Walking a Minibinder Across a BRCT Domain, One Edit at a Time

Target, a BRCT domain-containing protein from Nicotiana attenuata (possibly one domain of it): MPFNLRDEDYELKYKTKLKGAVIRAKTYPQALLKGYDIHLAAHVHPPVGTLSAIVKSAGGNVIHGLDQVKDYSKTIFVACEEDMDEALSAVKKGIWTFSSDWFMSCIMKQELDLGAPQFAESL

Starting binder, an 85-residue minibinder: EVSPEQLEFFFALMLAALNSGANLSEFKLLKEYFSGDSSSSSFSSDSKSDFESLFKAYNIDDPELKRRIVREDFDRFADVLEEVD

Computed backbone of the complex, before any changes:
């Protein structure tokens, strides 16, 4: 029986069964974000401290500014509207830029979806 | 008044705990925390993840959310973990 976050939508929303996500998380601990540097915008929701803990649990590395980027292909900026100037700067630098909703979706499905629409780019 | 976003965050925390190597025993301690048996004592010293800090960093203190999680969602999550043996 699927989780029901708003109804019976877990499988529709994340395109995976909960059991599948649980299996991936248990089988491949610290693998989802392995090799990725993650920068979190200051005003993200859930808060930076919370998202930082999730990043580290998934094997990722938290960086503290776009000036700390070493490998653009392995760097993700989790952006928000309150920090739009930083998001625009990240996009101009060619840094993967996504919303916190995207980040949470990746955690929920235990899959890193770099093919998803980026923050504000689909406008 | 439990929001869909809080439920999503709870499930994300569960999956993140698994990413850190949390086991069934650690999830059972979490169940005691959410059932209203919470105390100032932390989870077992055997926890090898930042599991407790993950839940503290997300302010899950809504009593209705806690009761629903214990009654419905935690046991479902634990059952799936047992199947993965």
């Amino acid at each position: 029986m699927p989780f029901n976050l708003r109804d019976e939508d877990y499988e529709l929303k994340y395109k995976t069964k909960l059991k599948g996500a649980v299996i991936r998380a248990k089988t491949y601990p610290q693998a989802l974000l392995k090799g990725y540097d993650i920068h979190l915008a200051a005003h993200v929701h859930p808060p930076v401290g919370t998202l930082s803990a999730i990043v580290k649990s998934a094997g990722g590395n938290v960086i503290h500014g776009l000036d700390q980027v070493k490998d653009y292909s392995k760097t993700i900026f989790v952006a928000c509207e309150e920090d739009m100037d930083e998001a625009l700067s990240a996009v101009k630098k060619g840094i993967w830029t996504f919303s916190s909703d995207w980040f949470m979706s990746c955690i929920m499905k235990q899959e890193l979806d770099l093919g998803a629409p980026q923050f504000a780019e689909s406008l | 008044e439990v929001s869909p976003e809080q439920l999503e965050f709870f499930f994300a925390l569960m999956l993140a705990a698994l990413n850190s190597g949390a086991n069934l025993s650690e999830f059972k301690l979490l169940k005691e925390y959410f059932s209203g048996d919470s105390s100032s004592s932390s989870f077992s010293s055997d926890s090898k993840s930042d599991f407790e800090s993950l839940f503290k960093a997300y302010n899950i203190d809504d009593p209705e959310l806690k009761r629903r999680i214990v009654r419905e969602d935690f046991d479902r999550f634990a059952d799936v973990l047992e199947e993965v043996d």

BRCT domains are best known as modules that recognize other proteins. The binder covers a patch of this one built mostly from helices. Its middle is nonpolar, with L18, V22, I54 and M108 of the target exposed to the binder. Lysines K13, K19 and K26 lie around it, and loops carrying H45, P46, P47 and Q30 line the edge.

Two binder helices do most of the work in the starting design. Along helix 1, E8 forms a salt bridge with target K13 and a hydrogen bond to Y14, F11 meets L5 and M108, L15 and L18 reach V22, A16 sits against I54, and N19 and S20 add hydrogen bonds near the far end. On helix 4, F77, V80 and L81 cover V22, while E83 pairs with K19. Helix 3 contributes less, through L54 and Y58.

Everything here, structures and outcomes alike, is a computed prediction, and nothing has been measured. Each step is compared with the reference, meaning the best design up to that point.

Step 1 makes the edit V80I, on helix 4. The edited design is more likely to bind, by the model, and becomes the reference. V80 touches target K19 and V22; I80 keeps both and adds L18. Isoleucine is slightly larger and equally nonpolar, so the extra greasy contact probably helps.

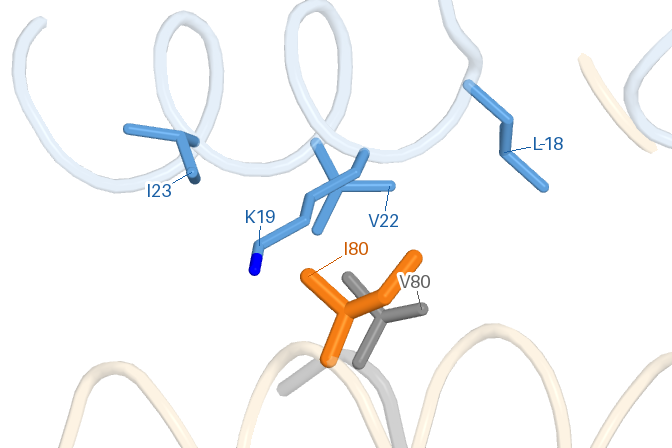
Close-up of V80I, with the old side chain in gray, the new one in orange and target residues L18, K19, V22 and I23 in blue. In every panel, a dashed line is a polar contact in that particular model; the description keeps to bonds found in a majority of the models.

Step 2 makes the edit E83Q, one helical turn further along. It scores below the reference, which stays unchanged. E83 holds a salt bridge with target K19, and Q83 has only a hydrogen bond to the same lysine. The likely reason is charge: glutamine is neutral, so the attraction to a positive partner weakens.

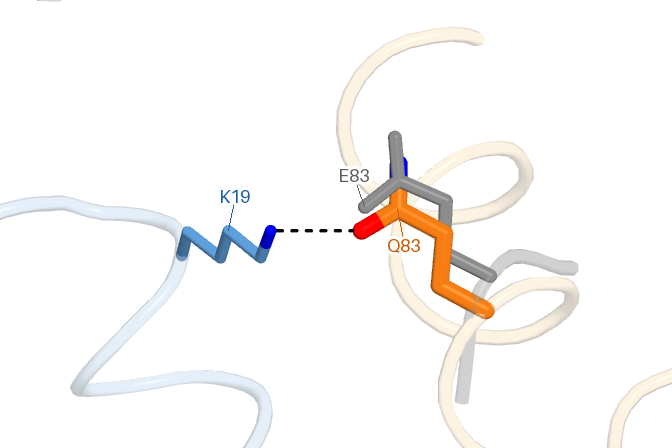
Close-up of E83Q beside target residue K19.

Step 3 returns to position 80 with I80Y. This version underperforms the reference in silico and is not kept. Y80 touches the same three target residues as I80, namely L18, K19 and V22, so the local contacts do not explain the drop. Elsewhere, helix 1 loses contacts from P4 to F3, F11 to Y10 and L15 to I107, while Y58 gains T50. Perhaps the bulkier, partly polar ring is harder to accommodate.

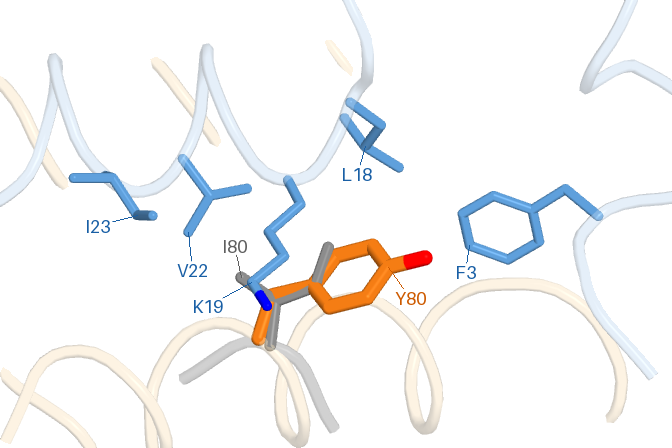
Close-up of I80Y, with target residues F3, L18, K19, V22 and I23.

Step 4 joins two helix 1 edits, F11W + A16H. The pair is far less likely to bind, by the model, and the reference stands. F11 touches target L5, Y10, L18 and M108; W11 keeps only M108. H16 does the opposite, adding A53 and S57 to the I54 contact, with a hydrogen bond to S57. The backbone hydrogen bond between N19 and Q30 disappears. Lost nonpolar contact at position 11 may contribute, but the two edits cannot be separated.

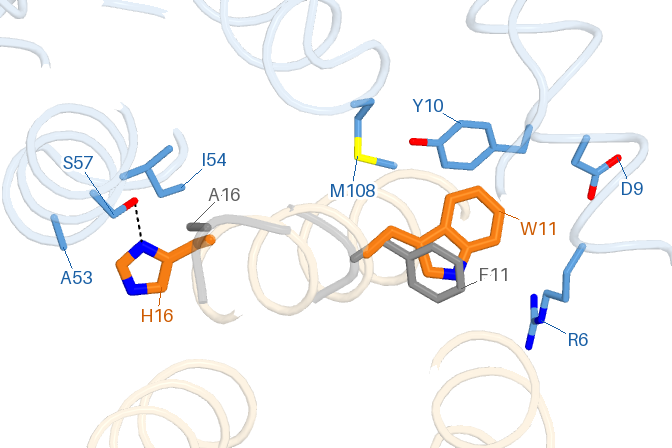
Close-up of F11W + A16H, with target residues R6, D9, Y10, A53, I54, S57 and M108.

Step 5 combines P4N + F77H + D85H, at the start of helix 1, on helix 4 and in the end loop. The triple edit scores far below the reference and is dropped. Before it, P4 rests on target F3, F77 covers L18 and V22, and D85 makes only marginal contact with K26. Afterwards the model cannot place any of the three new side chains with confidence, so there are no new contacts to interpret. Putting a more polar histidine where phenylalanine met nonpolar residues is a plausible cost, though not an isolated one.

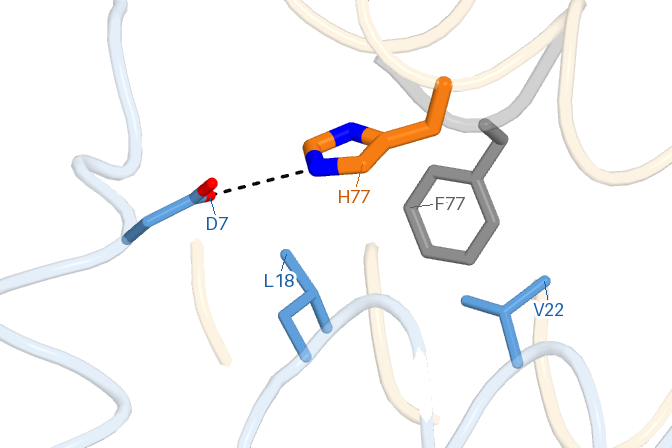
Close-up of F77H, with target residues D7, L18 and V22.

Step 6 pairs L7V + S20G, near opposite ends of helix 1. The result is level with the reference, by the score, and the reference is retained. V7 keeps L7's contacts with target N4 and L5 and adds F3. G20 has no side chain to offer and gives up the hydrogen bond S20 makes to S57. That bond may therefore be worth little here, unless L7V offsets its loss.

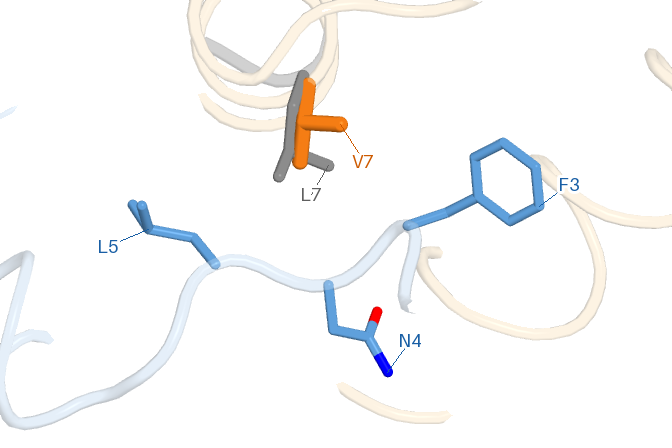
Close-up of L7V, with target residues F3, N4 and L5.

Step 7 makes the edit A12M, mid-helix 1. It is inferior by the score, and A12 remains. The small alanine only grazes target M104, I107 and M108, whereas M12 settles against I54, M104 and I107. Around it, though, E8 trades Y14 for K13, F11 loses L18, and S20 loses its hydrogen bond to S57. More contact at one position is evidently not enough; the longer side chain may crowd its neighbors.

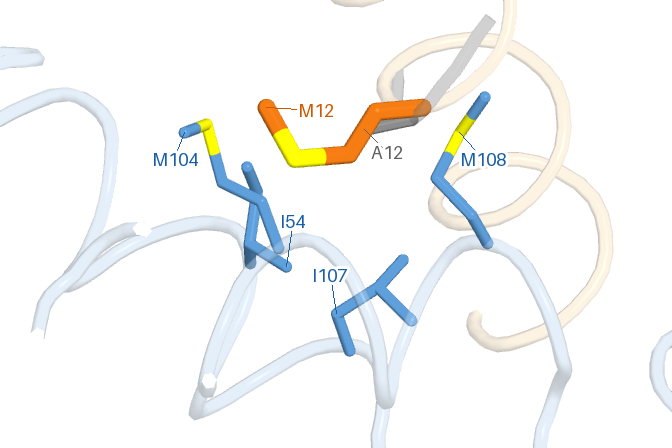
Close-up of A12M, with target residues I54, M104, I107 and M108.

Step 8 makes the edit S20P. The model rates this design less likely to bind than the reference, so S20 stays. P20 loses the hydrogen bond to target S57 and only brushes A25, K26 and Y28. The missing bond alone is a weak explanation, since S20G also lost it without a net penalty in its pair. Proline's poor fit within a helix is a likelier one.

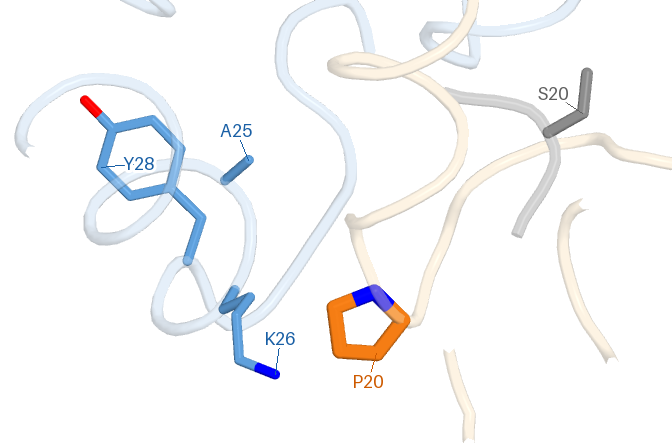
Close-up of S20P, with the old binder laid onto the new pose and target residues A25, K26 and Y28.

Step 9 pairs A16L + R76S, on helices 1 and 4. It falls far below the reference in silico and is set aside. A16 rests on target I54, and R76 forms a salt bridge with D7, a hydrogen bond to the backbone of L5 and a contact with L18. Neither new side chain is placed confidently. Serine is uncharged and cannot replace the salt bridge, which may be part of the cost; the share due to L16 is unknown.

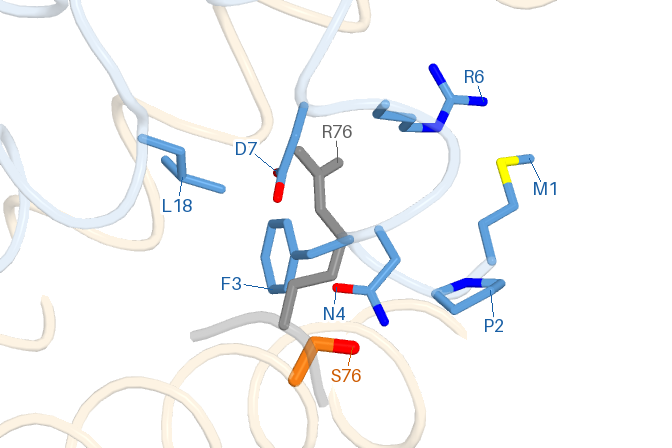
Close-up of R76S, with target residues M1, P2, F3, N4, R6, D7 and L18.

Step 10 pairs P4T + E8D, both on helix 1. The new design is far superior by the score and becomes the reference. T4 makes no lasting contact, giving up the one P4 had with target F3. D8, one carbon shorter than glutamate, keeps the salt bridge with K13, the hydrogen bond to Y14 and the contact with M108. Nearby, F9 moves from T50 to H45 and Y58 gains P47, while F11 loses L5 and L15 loses I107. These changes do not account for so large a gain, and neither edit can claim it alone.

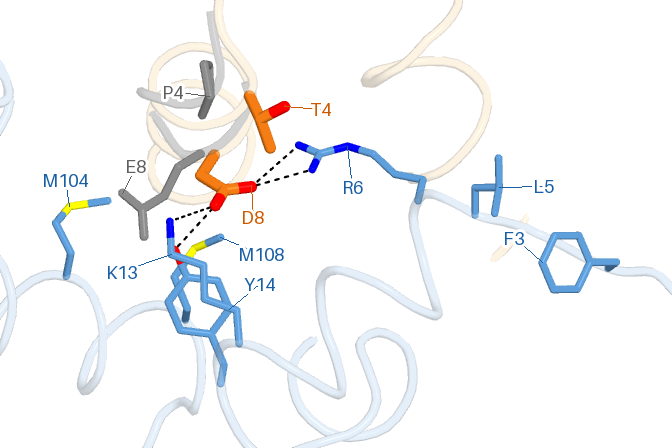
Close-up of P4T + E8D, with target residues F3, L5, R6, K13, Y14, M104 and M108.

Step 11 pairs I80E + E83Y, both on helix 4. It is much less likely to bind, by the model, and the reference holds. E80 keeps contact with target K19 and V22 but loses L18, and Y83 has no stable contact where E83 had its salt bridge with K19. The pair puts a charge into a nonpolar spot and removes one facing a lysine. Both changes plausibly hurt, in unknown proportion.

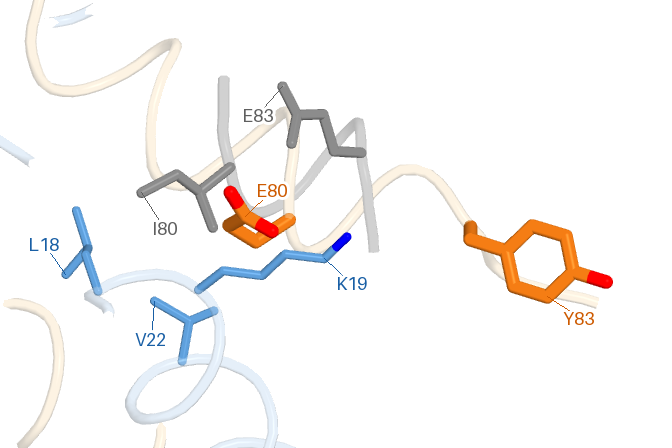
Close-up of I80E + E83Y, with target residues L18, K19 and V22.

Step 12 makes the single edit R76E. It greatly underperforms the reference in silico, and R76 is kept. The arginine's salt bridge with target D7 is gone, and E76 sits close to that same aspartate, negative near negative. It does gain a hydrogen bond to N4 and contact with L18. Charge repulsion is the natural inference.

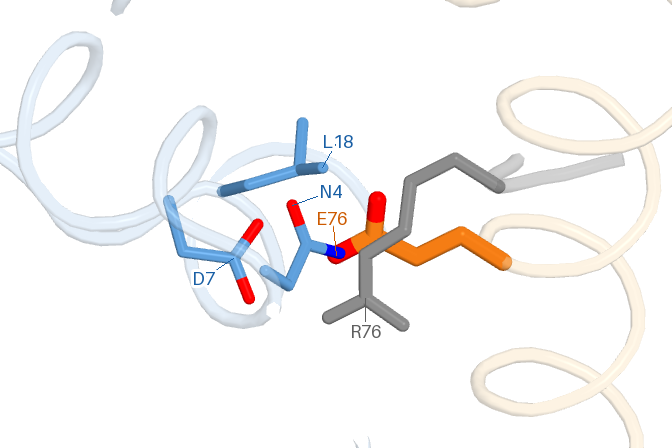
Close-up of R76E, with target residues N4, D7 and L18.

Step 13 combines L15F + A57G + Y58Q, the first on helix 1 and the others on helix 3. The set scores below the reference and is not adopted. F15 touches more of the target than L15 did, adding Y10, L18, A21 and Q110 to V22 and M108. Meanwhile Q58 loses Y58's contact with P47, G57 touches nothing steadily, and S20's hydrogen bond to S57 goes. Losing the aromatic ring at 58 may matter, but the edits are not separable.

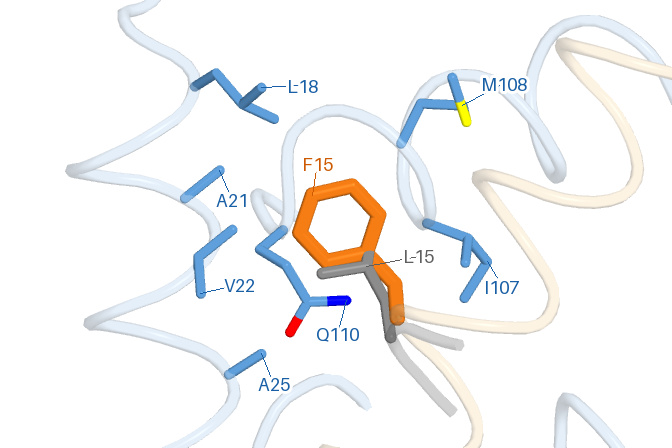
Close-up of L15F, with target residues L18, A21, V22, A25, I107, M108 and Q110.

Step 14 makes the edit A16Y. It is far inferior by the score, and the alanine remains. Y16 keeps target I54 and adds S57, yet L13 loses I54, F9 loses H45, and Y58 shifts from P47 to P46. The simplest inference is size: a large ring replaces a very small side chain and disturbs its surroundings.

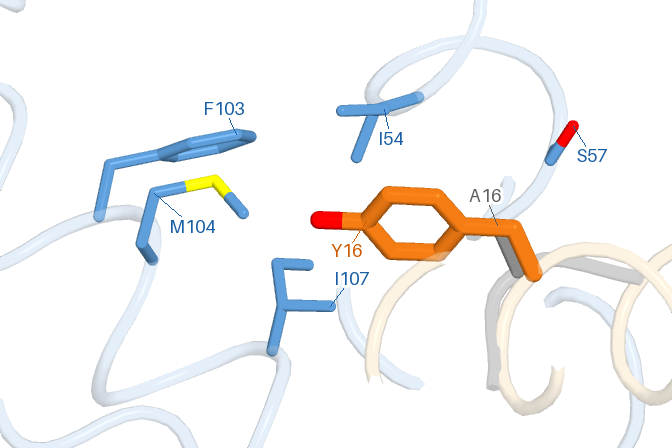
Close-up of A16Y, with target residues I54, S57, F103, M104 and I107.

Step 15 combines F9Y + D50N + R76E, on helices 1, 3 and 4. The trio outperforms the reference in silico and replaces it. Y9 keeps F9's contacts with target H45, P46 and M104, and N50 grazes A53 just as D50 did. E76 again gives up the salt bridge with D7 and sits near its like charge, now resting on R6. L81 gains K26, while D85 loses its salt bridge there. The contacts do not explain the gain. R76E was costly alone, so its partners may compensate, but which one does is unresolved.

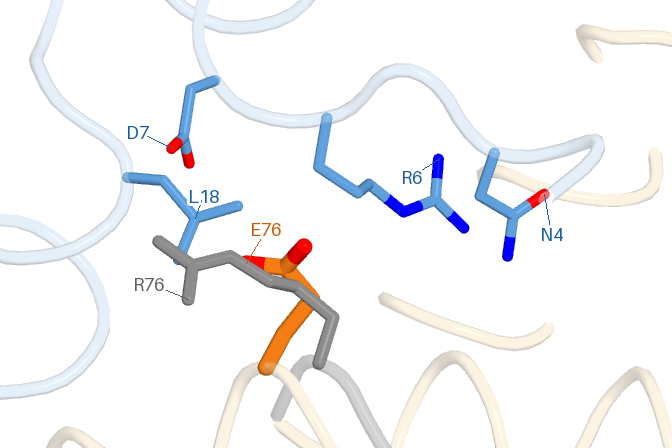
Close-up of R76E, made with F9Y + D50N, with target residues N4, R6, D7 and L18.

Step 16 combines L15F + I69V + V84I, one edit on helix 1 and two on helix 4. This design is less likely to bind than the reference, by the model, and is discarded. F15 again spreads, reaching target L18, A21, A25 and Q110 besides V22 and M108. I84 matches V84's contacts with I23 and K26, and position 69 has no steady contact either way. D8 loses its contact with Y14, and S20 its hydrogen bond. The larger ring at 15 may disturb these neighbors, though it was not tested alone.

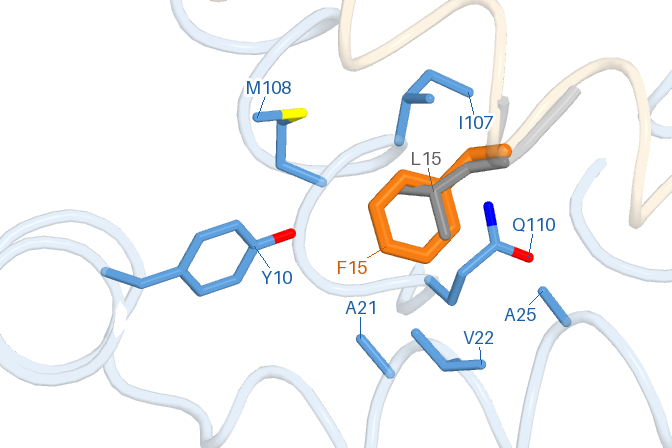
Close-up of L15F, made with I69V + V84I, with target residues Y10, A21, V22, A25, I107, M108 and Q110.

Step 17 combines M14V + L15F + D46E, two edits on helix 1 and one on helix 3. It scores far below the reference, which is unchanged. Positions 14 and 46 have no steady target contact before or after. F15 adds A21, A25 and Q110 to V22 and M108, while F11 loses L18 and L54 loses T50. The added contacts do not explain the poor result, and no single edit can be blamed.

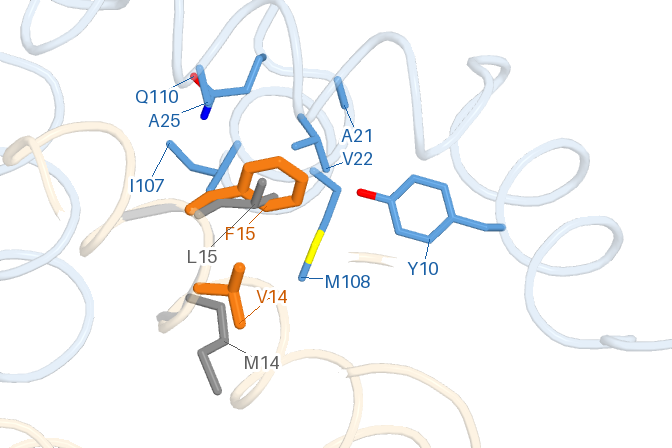
Close-up of M14V + L15F, with target residues Y10, A21, V22, A25, I107, M108 and Q110.

The overall best is therefore the design from step 15, which carries P4T, E8D, F9Y, D50N, R76E and V80I and scores far above the starting binder: EVSTEQLDYFFALMLAALNSGANLSEFKLLKEYFSGDSSSSSFSSDSKSNFESLFKAYNIDDPELKRRIVREDFDEFADILEEVD

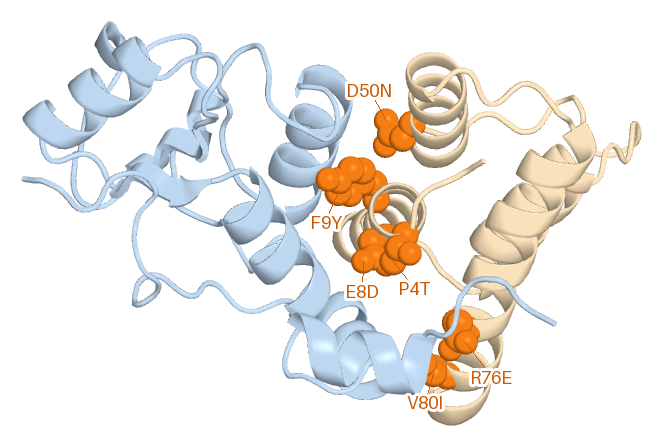
The whole final complex, with the target in pale blue, the binder in pale orange and the side chains that differ from the start as orange spheres.

What does this target want from a binder? The predictions favor a nonpolar face against L18, V22 and M108, supplied by F11, L15, L18, F77 and I80. At 80, isoleucine beats both valine and tyrosine; glutamate fared badly there, though alongside E83Y. Phenylalanine at 15 appears only in losing combinations, so leucine is the safer choice, not a proven one.

Around that face, the predictions favor acids opposite the lysines. E83 should keep its negative charge for K19, as E83Q shows on its own. An acid at 8 serves K13, and aspartate does so in the best design, though its own share of the gain is unknown.

Small residues matter where helix 1 runs close to the target. Alanine is favored at 16, where tyrosine alone is costly and histidine and leucine sit in failed pairs, and at 12, where methionine scores worse. Proline is best avoided at 20, while glycine seems tolerable there.

Position 76 calls for caution: glutamate is costly alone yet present in the best design, so it should be judged together with Y9 and N50. Across the steps, adding contacts did not reliably improve the prediction; fitting size and charge to the site is the better guide.